Scientist: The target is Listeria cell division protein ZapA: MGVILKIDRWSYKTNREMIEEQVNLVRDKNDDVLRRLQEVDNQLSGQAAEAFTSSVLAMVLKTEKHLLSIEEGLKTFGEYLDEIREIETTVQNNIDGIGL

The starting design is an 82-residue minibinder: LAEKVERQIEQNMAVLRAAIKKNEEKLATLEDMKAKTGSGSLKKSIQNLINLIEELKAEIKKALKLFQELHKIFKREYAAVQ

Backbone model:
Amino acid sequence: MGVILKIDRWSYKTNREMIEEQVNLVRDKNDDVLRRLQEVDNQLSGQAAEAFTSSVLAMVLKTEKHLLSIEEGLKTFGEYLDEIREIETTVQNNIDGIGL
Amino acid sequence: LAEKVERQIEQNMAVLRAAIKKNEEKLATLEDMKAKTGSGSLKKSIQNLINLIEELKAEIKKALKLFQELHKIFKREYAAVQ
């Protein structure tokens, strides 16, 4: 029988909070890129410039979509850790109930 | 259960790596556009956009590093159960 799985909840909580903060910083900078792109677009002309501007815009929008997906994954990950904690608690209670 | 969580961490890292690569592609194109423009005002505007995309890439790399740390913690705990 192997070692009972222990999740370092303090490391996870700290890491999750840092990831959430970092996601917000990525979003803030992504928004800055979008605003600057609009200023460059005002100075650019021609079909090649429009195609490039559209390409950068697509990158910005895809980055936001990725950030939303990451936030959803963090929520799901928290649910899995809660399930693991529930299993650990149940096992401990069964051991205590046996008294051996 | 643990396998699904590890796959989600790996997927998030893959997404962040892809985003970094897309930023690098746009930076290369912007450097080329800057070199080809004759307008000093447009050169400055393109340079400012380059700087912001470099900063965005740096922030995405920091997020990737945090997910790598999470992955390392999770693999240590998962391996201990084997």

How does it sit?

Colleague: Its two helices lie along the target's helices. The first runs past target Tyr80, Ile70, His66, Met59 and Phe52. The second covers target Val33, Val26 and Ile19, hydrogen-bonds to target Gln43 and Gln22, and forms a salt bridge with target Lys29. All structures and outcomes here are model predictions, untested by experiment.

Scientist: Binder Leu30 rests against target Phe52. Briefly, what does Leu30→Ile do to binding?

Colleague: It is predicted to improve it. Ile30 keeps that contact and reaches target Val56, so its branching may fit this hydrophobic patch better in this design. This variant becomes the template, the best design so far, on which further mutations are made.

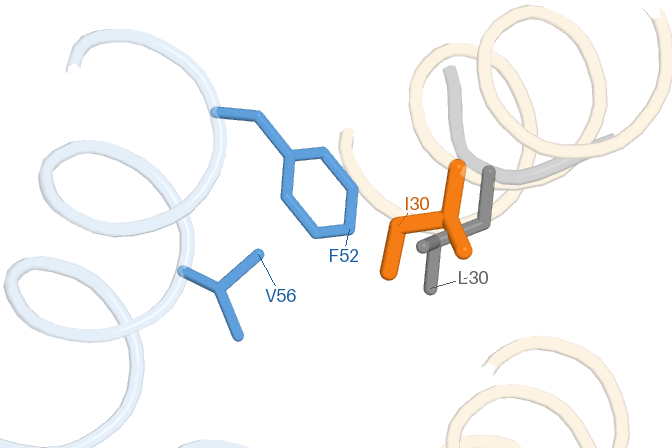
Leu30→Ile beside target Phe52 and Val56, with the old side chain gray, the new one orange and target residues blue. Here and below, any dashes link polar atoms that lie close in one sampled model; the text goes by what most predictions agree on, which may be fewer bonds.

Scientist: Binder Ile53 touches target Val33 and Met59, while binder Glu59 hydrogen-bonds to target Gln22 and touches Val26. How would Ile53→Trp with Glu59→Asn affect complex formation?

Colleague: It is predicted to be strongly disfavoured. Asn59 keeps the glutamate's contacts and Trp53 adds target Val60, but binder Leu56 loses target Val33. The bulky indole may disturb neighbouring packing, though neither mutation is tested alone.

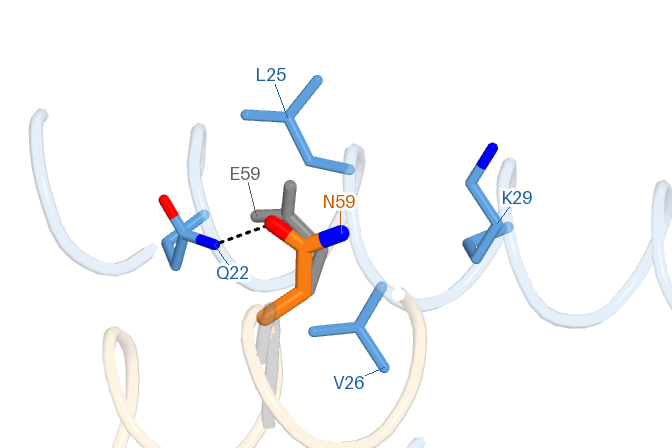
Glu59→Asn beside target Gln22 and Val26.

Scientist: Binder Leu42 meets target Gln43 and Leu44, and binder Leu56 lies against target Val26, Lys29, Asn30 and Val33. What is your verdict on Leu42→Tyr with Leu56→Phe?

Colleague: Unfavourable; predicted binding drops sharply. No reliable bound arrangement emerges, so there are no new contacts to read. Either rigid ring might be hard to accommodate.

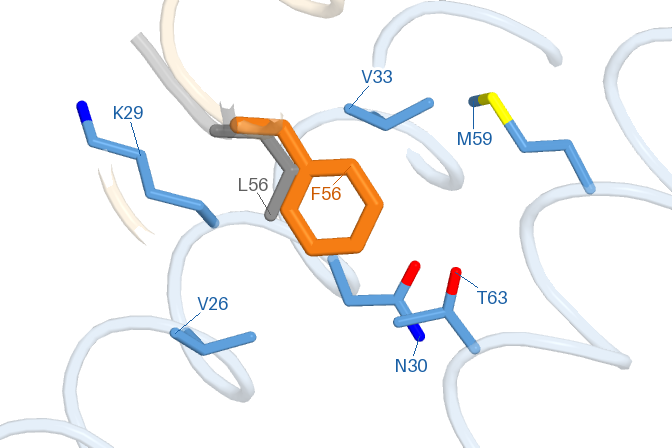
Leu56→Phe among target Val26, Lys29, Asn30 and Val33.

Scientist: Back to binder Ile53, on target Val33 and Met59, and binder Glu59, on target Gln22 and Val26. Does Ile53→Tyr with Glu59→Lys make the binder stickier?

Colleague: No, far less sticky in the prediction, and its placement is uncertain. A ring at 53 may again crowd the interface, or the lysine may be repelled by target Lys29.

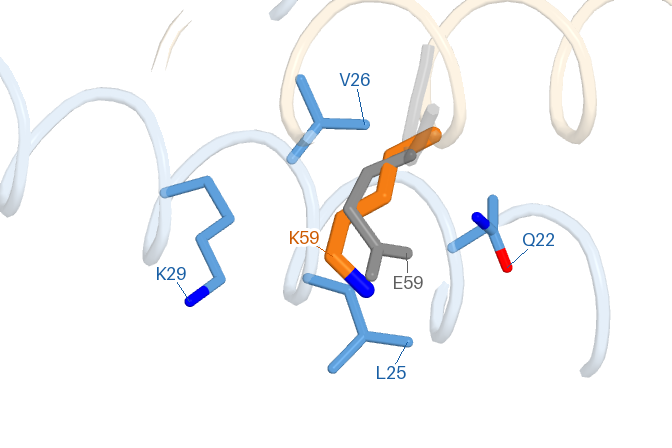
Glu59→Lys near target Gln22, Val26 and Lys29.

Scientist: In the first helix, binder Leu16 contacts target Ile70. Is Leu16→Ile likely to make it stickier?

Colleague: No, it is predicted to be much less sticky. Ile16 holds the contact, but binder Asn12 loses target Ile70 and binder Lys22 loses target Met59. Branching next to the backbone may shift how this helix sits.

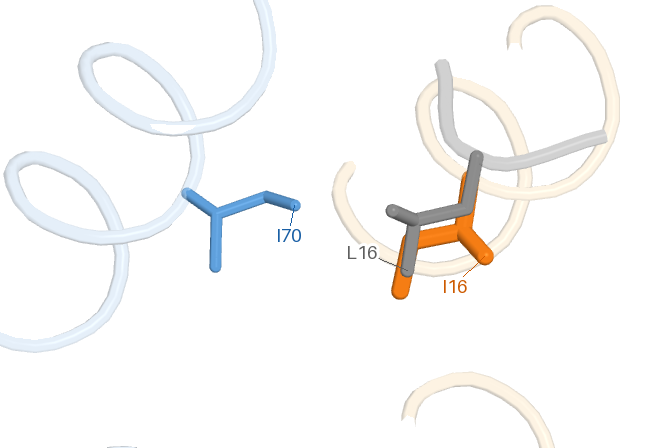
Leu16→Ile beside target Ile70.

Scientist: Binder Lys26 hydrogen-bonds to target Ser55 and leans on Met59, while binder Phe67 touches target Ile19 and Ile70. Should Lys26→His with Phe67→Arg enhance or reduce affinity?

Colleague: A large reduction is expected, with no dependable picture of the complex. Arginine may bring charge between hydrophobic side chains, and histidine may lack lysine's reach. Either could be responsible.

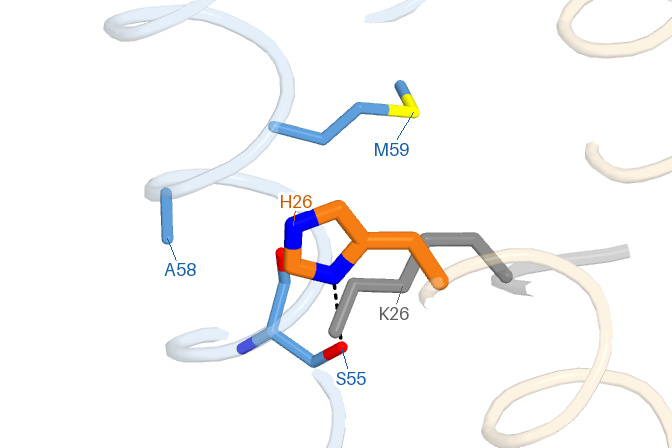
Lys26→His near target Ser55, Ala58 and Met59.

Scientist: Binder Glu55 makes the salt bridge to target Lys29. Briefly, Glu55→Asp and binding?

Colleague: No appreciable effect is predicted, so the template stands. The shorter aspartate still touches the lysine but loses the bridge, suggesting that this charge pair contributes little.

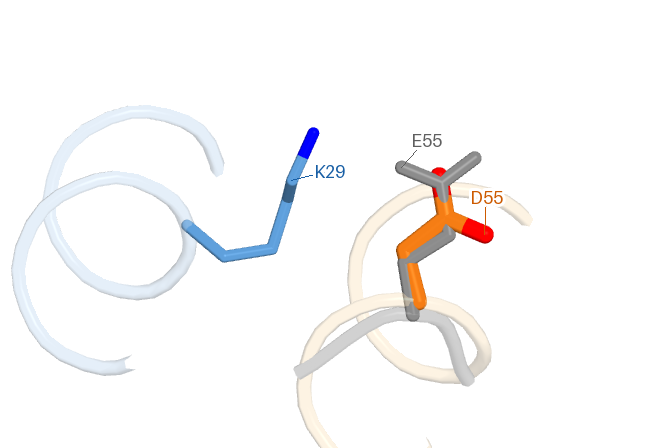
Glu55→Asp beside target Lys29.

Scientist: Binder Ser45 hydrogen-bonds to target Gln43. What do you predict for complex formation with Ser45→Gln?

Colleague: It is predicted to be essentially unaffected. Gln45 loses the bond and only grazes target Arg36, Val40 and Gln43, so that bond also seems dispensable.

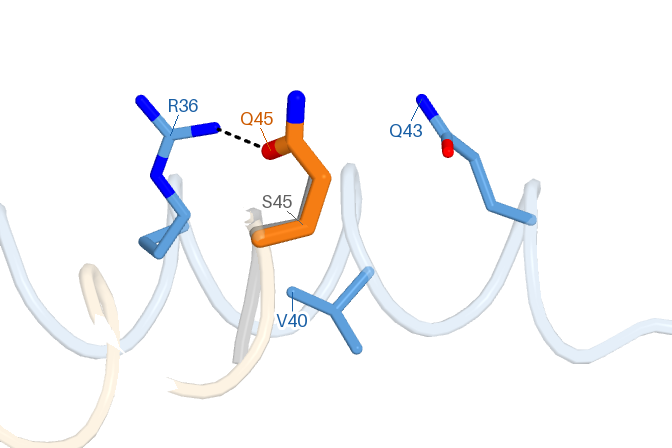
Ser45→Gln near target Arg36, Val40 and Gln43.

Scientist: Late in the second helix, binder Ile73 rests on target Tyr12. What verdict does Ile73→Tyr get?

Colleague: Neutral; computed binding is flat. Tyr73 meets target Asp8 instead, apparently exchanging one contact for another of similar worth.

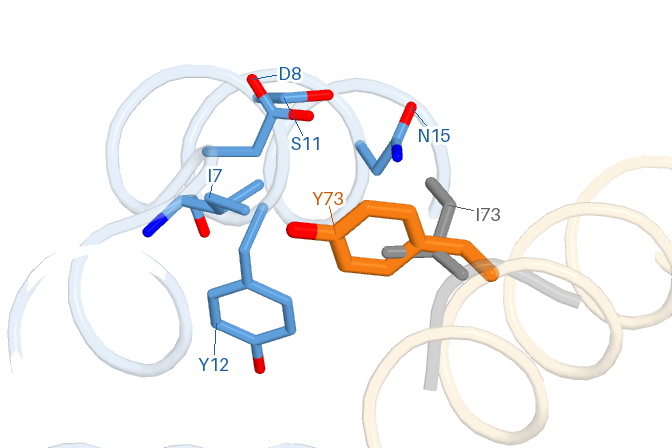
Ile73→Tyr near target Asp8 and Tyr12.

Scientist: Binder Leu1 touches target Tyr80 and Glu83, and binder Glu59 has its hydrogen bonding to target Gln22. Does Leu1→Asn with Glu59→Asp make it stickier?

Colleague: No, it is modelled as less sticky. Asn1 hardly reaches the leucine's partners. Asp59 retains the backbone hydrogen bond and the contact with target Val26, but loses the side-chain bond to target Gln22. Either loss could account for the decline.

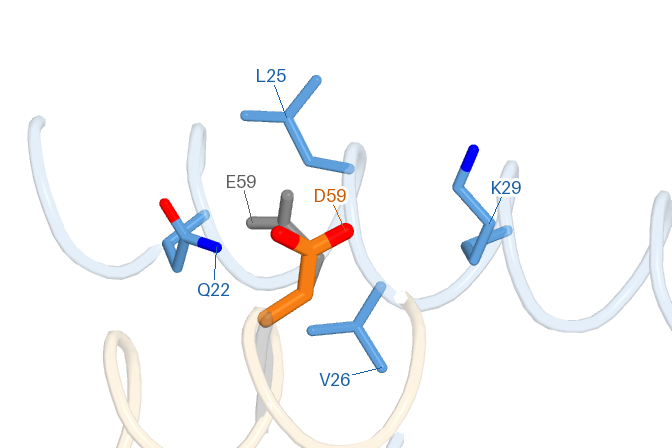
Glu59→Asp beside target Gln22 and Val26.

Scientist: Take binder Leu1 again, on target Tyr80 and Glu83, and binder Leu56, on target Val26, Lys29, Asn30 and Val33. Is Leu1→Lys with Leu56→Arg likely to be stickier?

Colleague: No, predicted binding is about unchanged. Lys1 stays on target Tyr80 and forms a salt bridge with Glu83. Arg56 hydrogen-bonds to target Asn30 and Thr63 and touches Val33 and Met59. The new polar bonds may only repay the cost of taking charged groups out of water.

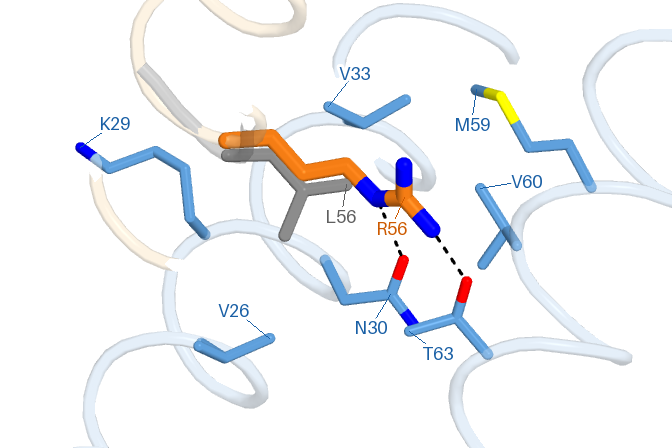
Leu56→Arg among target Asn30, Val33, Met59 and Thr63.

Scientist: Binder Ala2 just brushes target Tyr80. Is Ala2→Leu expected to enhance or reduce affinity?

Colleague: Neither is expected. Both Leu2 and its binder neighbour Leu1 now reach target Ile84, but packing so near a possibly frayed chain end may count for little.

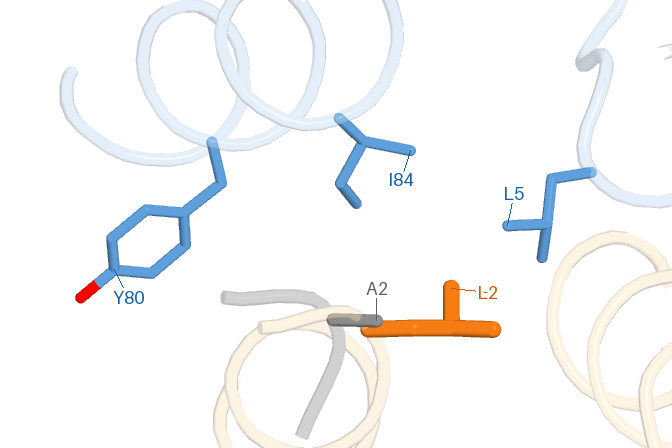
Ala2→Leu near target Tyr80 and Ile84.

Scientist: Binder Ala63, in the second helix, has only a glancing contact with target Gln22. Briefly, Ala63→Leu and binding?

Colleague: Predicted binding improves. Leu63 nestles against target Ile19, Gln22, Val23 and Val26, probably filling a largely hydrophobic hollow that alanine leaves empty. It joins Ile30 in the template.

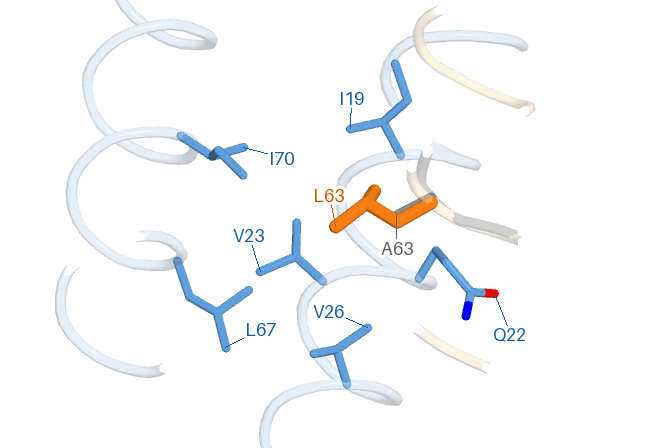
Ala63→Leu among target Ile19, Gln22, Val23 and Val26.

Scientist: Binder Lys4 skims target Thr76. What happens to complex formation with Lys4→Gln?

Colleague: It is predicted to stay about the same. Gln4 makes no lasting contact with the target, and the lysine probably offers little to lose.

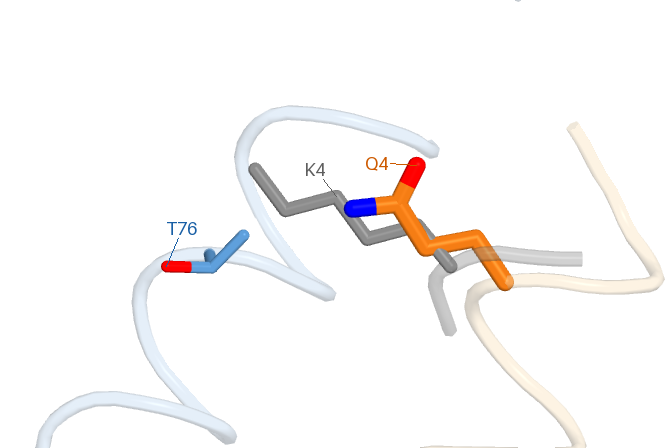
Lys4→Gln near target Thr76.

Scientist: Binder Val15 lies against target His66, and binder Phe67 against target Ile19 and Ile70. Your verdict on Val15→Asn with Phe67→Val?

Colleague: Favourable; predicted binding goes up, and both enter the template. Binder Asn15 still meets target His66, while Val67 scarcely reaches either isoleucine. Elsewhere, binder Gln8 gains a hydrogen bond to target Thr76, binder Val5 touches that threonine, and binder Leu1 reaches target Glu79. Removing the ring may let the first helix settle differently, but neither mutation can be credited alone.

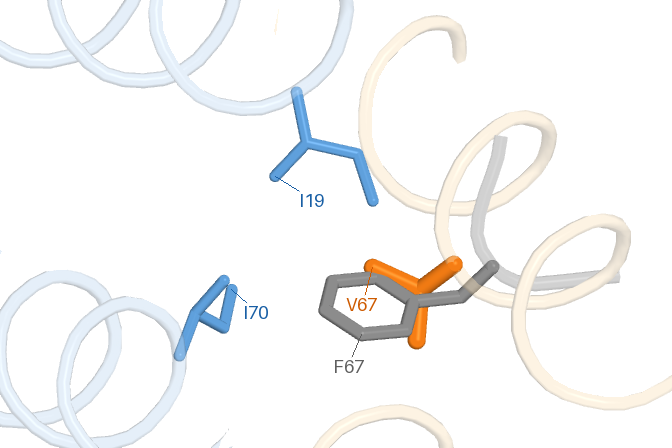
Phe67→Val near target Ile19 and Ile70.

Scientist: Binder Leu56 now touches target Lys29, Asn30 and Val33. Does Leu56→Gln make it stickier?

Colleague: No, about equally sticky by prediction. Gln56 stays against target Lys29 and hydrogen-bonds to Asn30, which may offset losing Val33.

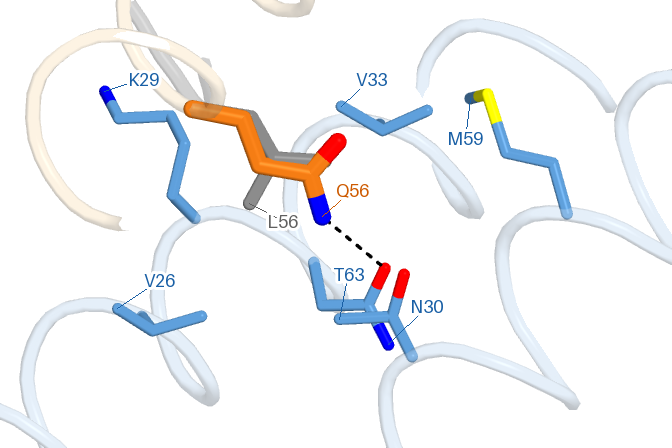
Leu56→Gln among target Lys29, Asn30 and Val33.

Scientist: In this template, binder Ile30 contacts only target Phe52. Is the reversal, Ile30→Leu, likely to be stickier?

Colleague: No, binding is expected to be unchanged. Leu30 holds target Phe52, and binder Thr29 joins it there. Isoleucine's earlier advantage seems to depend on context, perhaps on reaching target Val56. The template keeps Ile30.

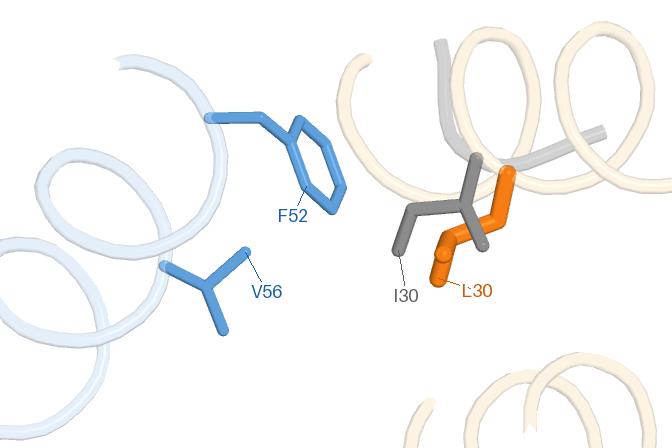
Ile30→Leu beside target Phe52 and Val56.

Scientist: Binder Leu52 lies across target Asp32, Val33 and Arg36. Would Leu52→Glu enhance or reduce affinity?

Colleague: It is expected to do neither. Glu52 keeps those contacts and adds salt bridges to target Lys29 and Arg36, but sits near the negative charge of target Asp32. Attraction and repulsion plausibly cancel.

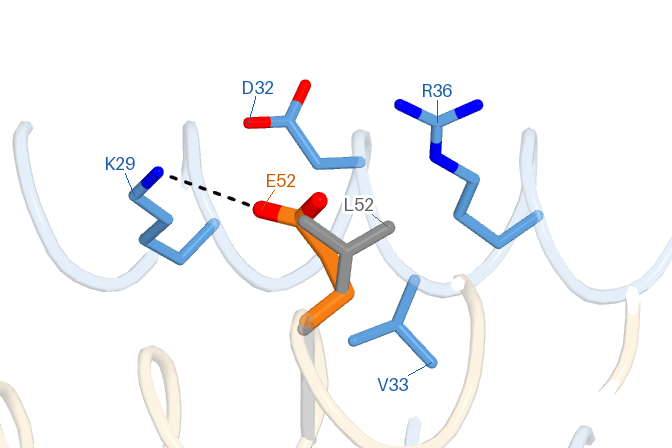
Leu52→Glu among target Lys29, Asp32, Val33 and Arg36.

Scientist: With binder Ile30 on target Phe52, and binder Leu52 on target Asp32, Val33 and Arg36, what do Ile30→Leu and Leu52→Glu together do to binding?

Colleague: No real effect is predicted. Leu30 stays on target Phe52, and Glu52 has the same salt bridges and the same unfavourable neighbour. The mutations seem no more useful together than apart.

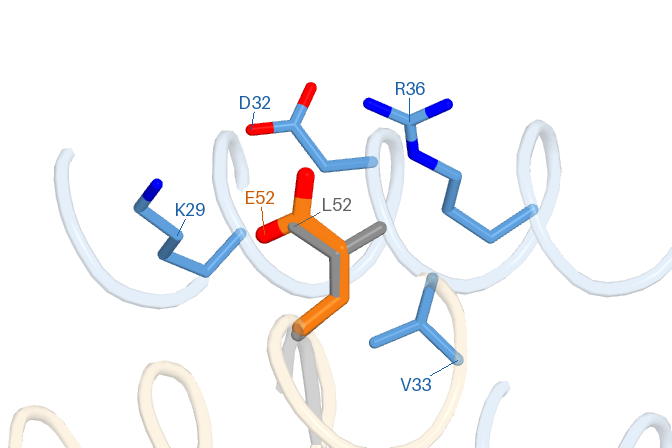
Leu52→Glu, in the paired variant, near target Lys29, Asp32 and Arg36.

Scientist: Which design is best overall?

Colleague: The one carrying Val15→Asn, Leu30→Ile, Ala63→Leu and Phe67→Val, which is predicted to bind far better than the start: LAEKVERQIEQNMANLRAAIKKNEEKLATIEDMKAKTGSGSLKKSIQNLINLIEELKAEIKKLLKLVQELHKIFKREYAAVQ

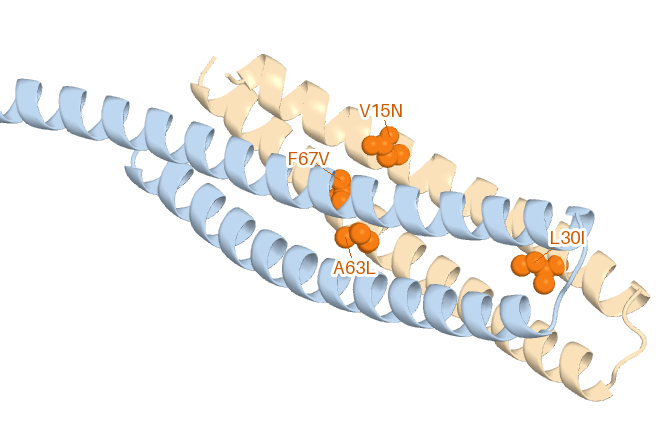
The final complex, with the target pale blue, the binder pale orange and side chains that differ from the start as orange spheres.

Scientist: So what does this target want from a binder?

Colleague: The predictions favour well-fitted aliphatic side chains along both helices. That means leucine at binder position 63 against target Val23 and Val26, leucine at 16 against target Ile70, and isoleucine or leucine at 30 against target Phe52. They also favour asparagine at 15 together with a small valine at 67.

Binder Ile53, Glu59 and Lys26 look worth keeping, for target Val33, Gln22 and Ser55 respectively, although that evidence comes from paired mutations. Binder positions 45, 52, 55 and 56 accept the polar replacements tried, but new hydrogen bonds or salt bridges there bring no predicted gain.

The predictions argue against isoleucine at binder position 16. With less certainty about which mutation is responsible, they also discourage aromatic rings at 42, 53 or 56, a shortened or positive side chain at 59, and histidine at 26 combined with arginine at 67.